# Reading an antibody interface on a bacterial CBS domain

How can an antibody cover greasy side chains without stranding the charges beside them? This site on a bacterial CBS domain-containing protein poses that problem, with leucine, tyrosine and methionine lying among lysines and acidic residues on a helix and nearby loops. Nothing here rests on binding measurements: every structure and outcome is a computed prediction.

The target sequence: MLVENVMTPKEKLIVISPMSTVREALKLMKEHKVRSVIVDKNTEDGAYGLLTFKNILQSIVAEDGDIDLLNVYDIATTPAFSVSAKLDVKYAAKMMVQNSIKRLLVIDNNELYGILTMTDIIGILMDSVE

The starting antibody Fv: VH: QVQLQQSGAELVKPGASVKLSCKASGYTFTDSYMYWVKQRPGQGLEWIGEINPKRGKTNFNEKFKSKATLTVDKSSSTAYMQLSSLTSEDSAVYYCTRGDFMDYWGQGTLVTVSA VL: DIQMTQSPASLSVSVGETVTITCRASENVQMELAWYQQKQGKSPQLLVYAVSILADGVPSRFSGSGSGTQYSLKINSLQSEDFGSYYCQHNLNDPHTFGGGTKLEIK

Predicted structure:
Amino acid sequence: MLVENVMTPKEKLIVISPMSTVREALKLMKEHKVRSVIVDKNTEDGAYGLLTFKNILQSIVAEDGDIDLLNVYDIATTPAFSVSAKLDVKYAAKMMVQNSIKRLLVIDNNELYGILTMTDIIGILMDSVE
Amino acid sequence: QVQLQQSGAELVKPGASVKLSCKASGYTFTDSYMYWVKQRPGQGLEWIGEINPKRGKTNFNEKFKSKATLTVDKSSSTAYMQLSSLTSEDSAVYYCTRGDFMDYWGQGTLVTVSA
Amino acid sequence: DIQMTQSPASLSVSVGETVTITCRASENVQMELAWYQQKQGKSPQLLVYAVSILADGVPSRFSGSGSGTQYSLKINSLQSEDFGSYYCQHNLNDPHTFGGGTKLEIK
């Protein structure tokens, strides 16, 4: 079973500019009720990032960061951990477990295709029960 | 057990074409991409291209785009690579291999191009 | 294309020694790096994937490491069955290029 057949496709993802302020990111996350957003590339050859509640908790709450002075690129994980859409889900699961990763971006040839979560994989297993 | 069984050695003339086969067993053929790799004698490995066995969509290393054609037969779980307009530079062992991390490899097919 | 520069090209070592093979990518390949072992006259076999995860059945004396553009395969306490050629490969972008290989020979 391929990652491309299990992932959440990019059309369902929330993407934000790395140049947005952390305040703007928080507003977007609140509006869409999401705990993470994809950070877009700065350049055609750049890398996608991931901004999560963990990034915000650490930089803003724990370290007293200013949400108006910090940009998304200052606190997001860039490059985000990723896998190919062509990878077998078995190997993606092993990577998540081995590296304690809950979310992997799905990227081929520097183009975003989606996101793969542990929930997506477990959902397939749950659907096969009974 | 996963196995990729490749067709036997080929001796061919320059300018001819050859079609190599790779029969898969031990897994659902449409659940993994198939890749092809070239190895000239005493040389390293070259990535040729890939095929999605469910949809037939292919992608190639630009170097091989006009040289290689990849197809599959889902009913026999067999992948094929056709090499055209053969030259001495095409004399090599050709492997089929499964999946993005290439976890299983065929035994290889030796192609010899000789006048 | 992403270029993979592998070193050394060959290495003469004795059983029981520790060996490190390096692979440099022309771009950050993140977790999209694998290592293959090819014994004389045989097909390559997957050894390490995603930088550091051992393929099934690979002995723990093998380990992979690295990040960004610099990656290594380490073999502790070499065994006689470990001699052969080793290749790194990225699978980040097409084409999925291989390193030039490292031939590991008995001293």

H: and L: mark the antibody's heavy and light chains, and unprefixed residues belong to the target. Numbering runs sequentially along each chain. Each mutant is built from, and compared with, the best design so far, called the reference.

## Y to L at H:33, A to V at L:50, D to S at L:56

H:Y33 rests against L2 and K86, L:A50 touches M95, and L:D56 forms a salt bridge with K94. Is this mutant predicted to bind more tightly or more loosely?

Far more loosely, and no reliable binding mode emerges. Losing a ring, crowding M95 or breaking the salt bridge could each be responsible.

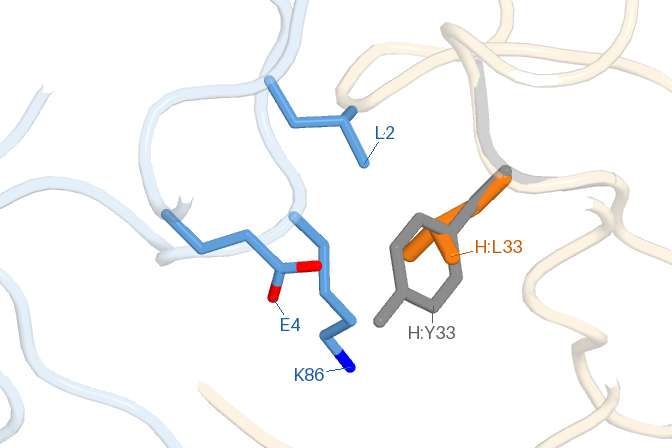
Y to L at H:33, overlaid on the reference pose near L2, E4 and K86, with the old side chain gray, the new one orange and target residues blue. Throughout, dashed lines are the polar contacts of just the one model drawn; a bond that most other predictions lack is treated as absent in the text.

## I to F at L:53

L:I53, in CDR-L2, lies against M95 and Q98 on the helix. Would phenylalanine be expected to mature affinity?

No, predicted affinity erodes sharply, and the antibody's placement becomes uncertain. Both residues are hydrophobic, so shape is the likely problem: a rigid ring may not fit where isoleucine does.

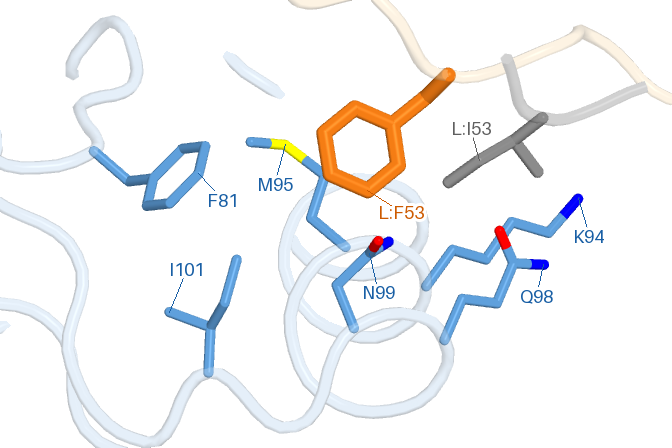
I to F at L:53, near K94, M95 and Q98.

## D to V at H:31, Y to I at H:33, N to T at H:59

H:D31 touches M1, H:Y33 covers L2 and K86, and H:N59 has no lasting partner. Is predicted binding weaker or stronger?

Much weaker, with no trustworthy complex. Removing H:Y33 is again a suspect, although the other mutations cloud the case.

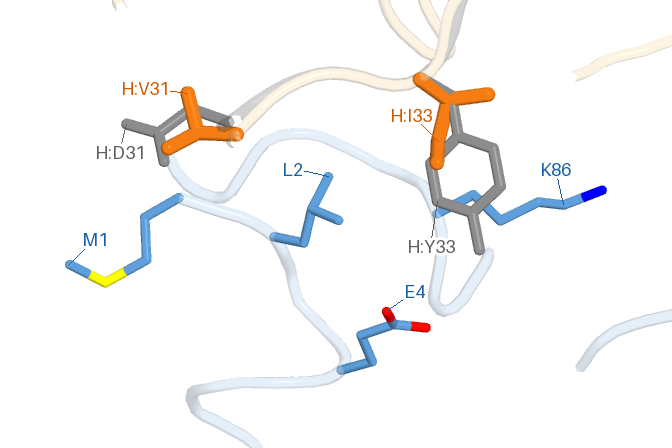
D to V at H:31 and Y to I at H:33, overlaid on the reference pose near M1, L2 and K86.

## Y to L at H:33, D to M at H:100, Q to I at L:30

Besides H:Y33, this mutant replaces H:D100, which touches L87, and L:Q30, which meets P79 and hydrogen-bonds to S82. Is it predicted to bind more strongly?

No, it appears to bind far more weakly and cannot be placed with confidence. Every mutant lacking H:Y33 fares badly, suggesting that the ring matters, but none changes it alone.

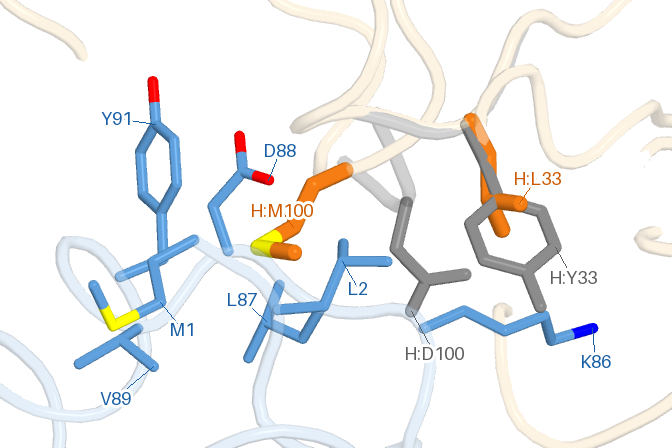
D to M at H:100 and Y to L at H:33, overlaid on the reference pose near L2, K86 and L87.

## D to E at H:100, F to M at H:101, Y to R at L:49

H:D100 touches L87, H:F101 spans L87, Y91 and M95, and the framework residue L:Y49 lies against Y91 and K94. Do the predictions show an improvement or a regression?

A large regression, leaving the binding mode unresolved. Two rings leave the hydrophobic patch together, and arginine may also repel K94.

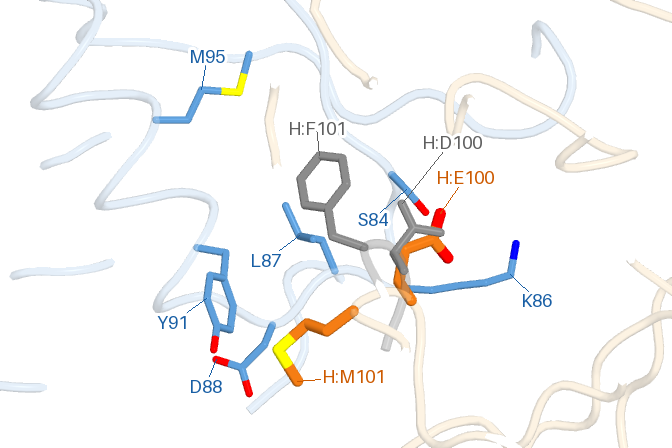
D to E at H:100 and F to M at H:101, near L87, Y91 and M95.

## D to E at H:103

H:D103, in CDR-H3, touches and hydrogen-bonds to Y91 while sitting close to the like-charged D88. Is the glutamate mutant modelled as a tighter or looser binder?

Much looser, with no dependable pose. The extra methylene may misalign the hydrogen bond or push the charge toward D88.

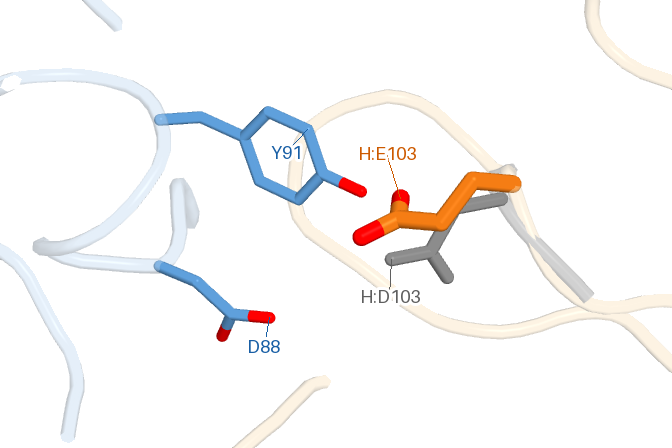
D to E at H:103, overlaid on the reference pose near D88 and Y91.

## D to F at H:100, A to M at L:55, D to N at L:94

H:D100 touches L87, and L:A55 has no regular contact. L:D94 makes a salt bridge with K86 and hydrogen bonds with N109. Would these mutations be expected to mature affinity?

Yes, predicted affinity improves, and this mutant becomes the reference. H:F100 lies across S84, K86 and L87, and L:M55 reaches Y91. L:N94 loses the salt bridge and only grazes N109, while hydrogen bonds from L:Q30 and L:N93 disappear. Added nonpolar packing plausibly outweighs these losses, though no single mutation can take the credit.

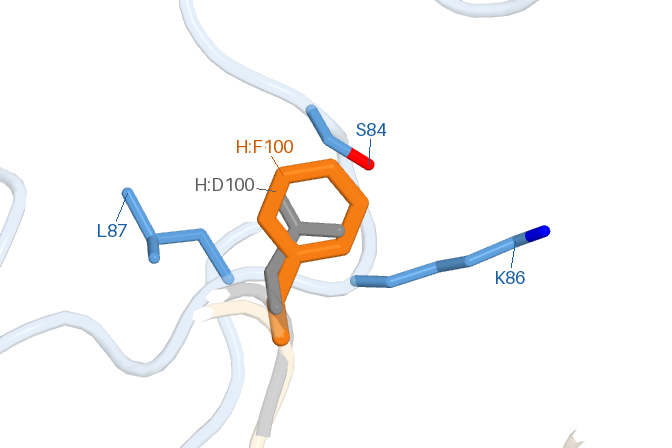
D to F at H:100, near S84, K86 and L87.

## F to S at H:100

The newly placed H:F100 covers S84, K86 and L87. Is computed binding weaker or stronger with serine?

Far weaker, and the pose becomes unreliable. Serine presumably cannot replace the ring's broad contact, which supports a real role for H:F100 in this reference.

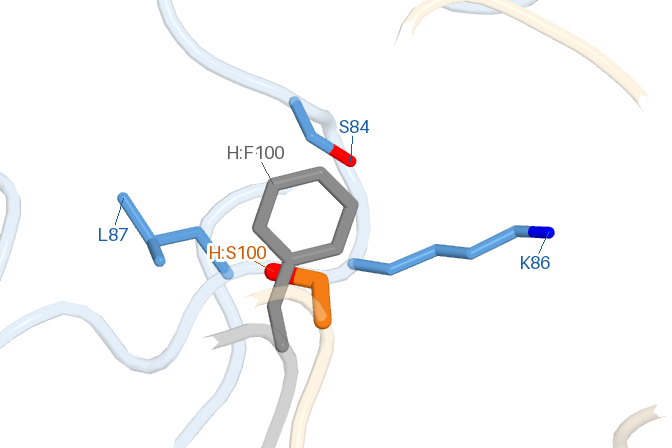
F to S at H:100, near S84, K86 and L87.

## M to N at L:31

L:M31 touches F81 and M95 in the starting design but has no consistent partner in the current reference. Is the asparagine mutant predicted to bind more strongly?

No, it appears comparable, so methionine stays. Asparagine finds no partner either, which probably explains the indifference.

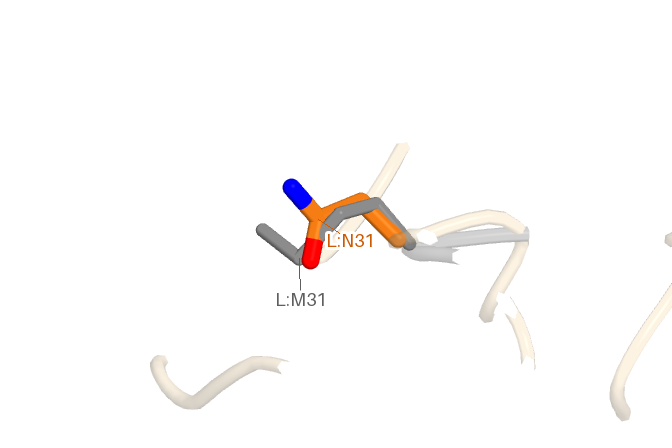
M to N at L:31, with no target residue close enough to draw.

## Y to T at L:49

L:Y49 leans on Y91 and K94 in the helix. Is threonine a predicted improvement or regression?

A severe regression, with no convincing placement on the target. Threonine is probably too short to span these residues. The earlier mutant with arginine here is also consistent with a need for the ring.

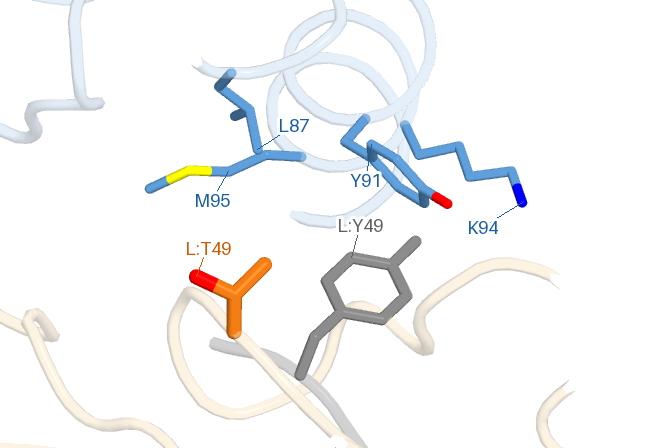
Y to T at L:49, near Y91 and K94.

## R to K at H:55

H:R55, in CDR-H2, forms a salt bridge with E4. Is the lysine mutant expected to bind more tightly or more loosely?

Neither; predicted affinity roughly matches the reference, which stands. Lysine keeps the charge but hardly reaches E4, suggesting that this salt bridge contributes little.

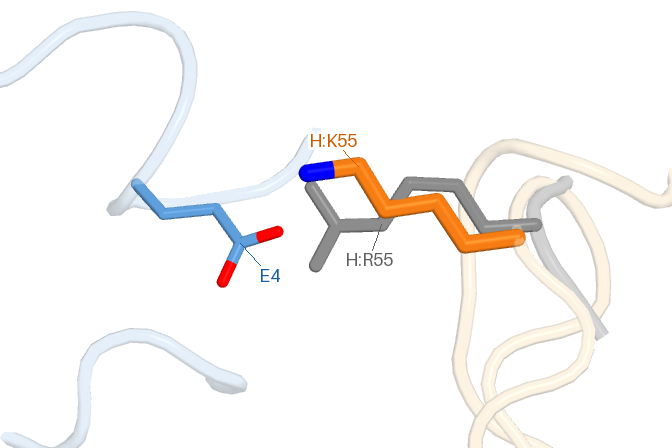
R to K at H:55, beside E4.

## R to H at H:98

H:R98, at the base of CDR-H3, only brushes D88. Would histidine be expected to mature affinity?

No, predicted affinity falls steeply and the binding mode is uncertain. So faint a contact does not explain the loss. Arginine may support the loop's shape or offset nearby negative charge.

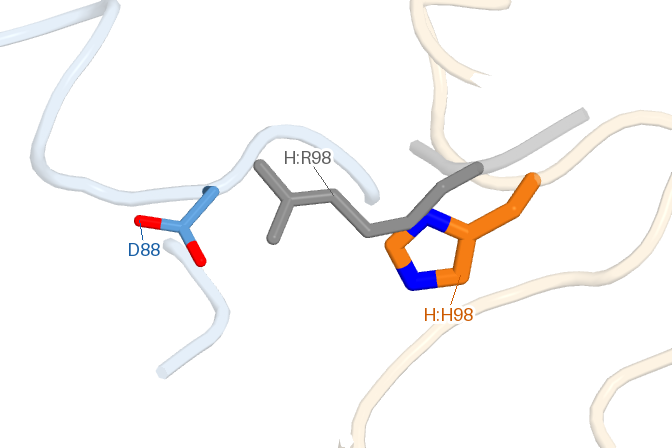
R to H at H:98, beside D88.

## D to W at H:31, F to L at H:101, D to Y at L:56

In the starting interface, H:D31 touches M1, H:F101 spans L87, Y91 and M95, and L:D56 pairs with K94; all three remain in the reference. Is the mutant's predicted binding weaker or stronger?

Much weaker. H:L101 keeps L87 and Y91 but loses M95, while H:W31 and L:Y56 merely skim L2 and K94, respectively. New contacts appear from L:Y49 to the Y91 backbone and from L:I53 and L:L54 to K94. They apparently cannot repay the lost packing and salt bridge.

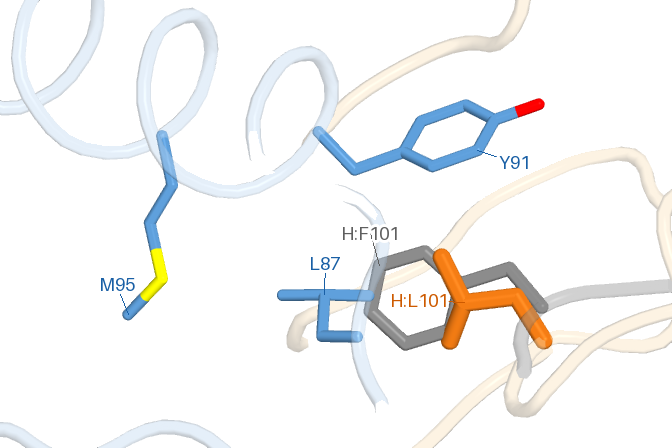
F to L at H:101, near L87, Y91 and M95.

## E to F at L:32

L:E32, in CDR-L1, makes only glancing contact with S82 and V83. Is the phenylalanine mutant predicted to bind more strongly?

Yes, it appears to bind far more strongly and becomes the reference. L:F32 settles against S82 and V83, and L:Q30 gains contact with A47 and P79, although L:E27 now approaches the like-charged D45. The ring likely fills space beside uncharged residues where a carboxylate is poorly suited.

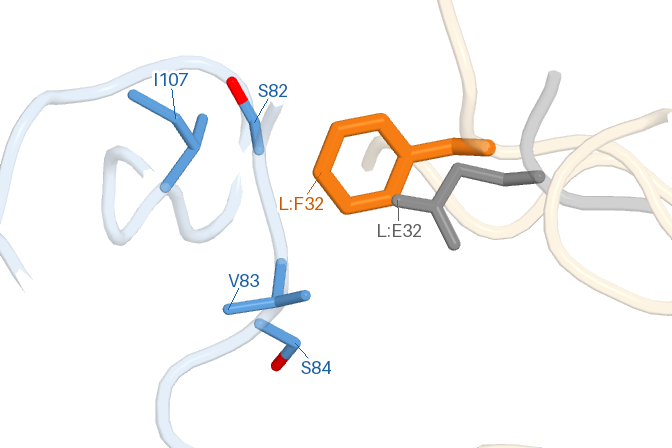
E to F at L:32, near S82, V83, S84 and I107.

## Q to G at L:30

L:Q30 now rests on A47 and P79 and hydrogen-bonds to N110. Is glycine a predicted improvement or regression?

A large regression. Glycine makes no lasting contact, and L:L92 loses its backbone hydrogen bond with N109 and its packing against N110. L:F32 picks up S84 and L:E27 moves away from D45, but this seems insufficient. Glutamine probably steadies this edge of the interface.

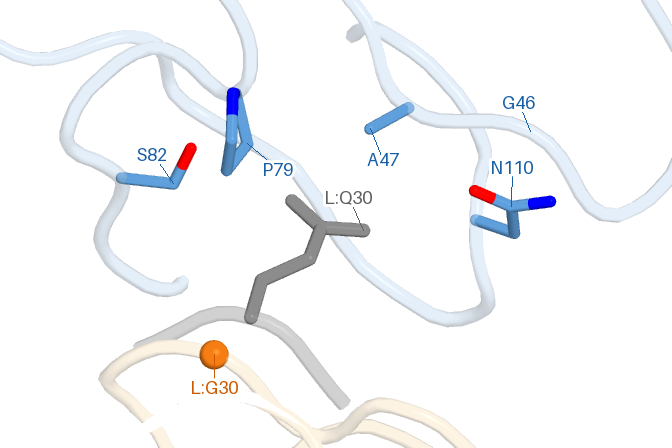
Q to G at L:30, near A47, P79 and N110.

## What the target wants from a binder

The best design carries D to F at H:100, A to M at L:55, D to N at L:94 and E to F at L:32. It has a confidently modelled interface and is predicted to bind far better than the start.

Its sequence: VH: QVQLQQSGAELVKPGASVKLSCKASGYTFTDSYMYWVKQRPGQGLEWIGEINPKRGKTNFNEKFKSKATLTVDKSSSTAYMQLSSLTSEDSAVYYCTRGFFMDYWGQGTLVTVSA VL: DIQMTQSPASLSVSVGETVTITCRASENVQMFLAWYQQKQGKSPQLLVYAVSILMDGVPSRFSGSGSGTQYSLKINSLQSEDFGSYYCQHNLNNPHTFGGGTKLEIK

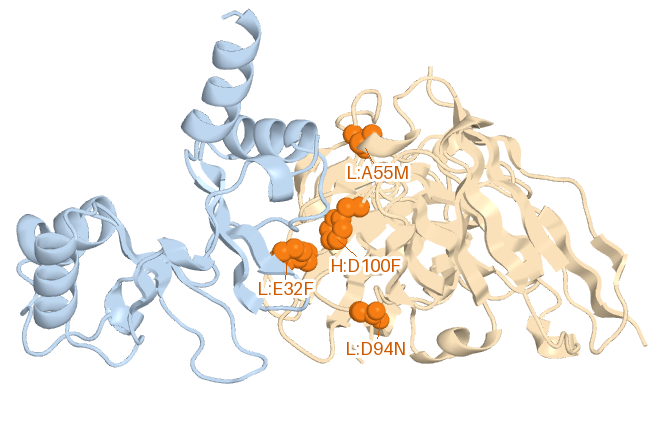
The final complex, with the target pale blue, the antibody pale orange and the side chains that differ from the start as orange spheres.

The predictions favor aromatic cover for the stretch from S82 to M95. Single mutations support phenylalanine at L:32 against S82 and V83, phenylalanine at H:100 across S84, K86 and L87, and tyrosine at L:49 against Y91. H:Y33 and H:F101 also look worth keeping, though that evidence comes only from combined mutations.

Elsewhere, the predictions favor a precise fit: isoleucine at L:53 beside M95 and Q98, the short aspartate at H:103 for Y91, glutamine at L:30 for A47, P79 and N110, and arginine at H:98. Salt bridges from H:E50 to K86 and L:D56 to K94 persist but are never tested alone. L:31 and H:55 each tolerate the one substitution tried.

The changes to avoid are shrinking the interface rings, adding bulk at L:53, lengthening H:103 and stripping the side chain from L:30.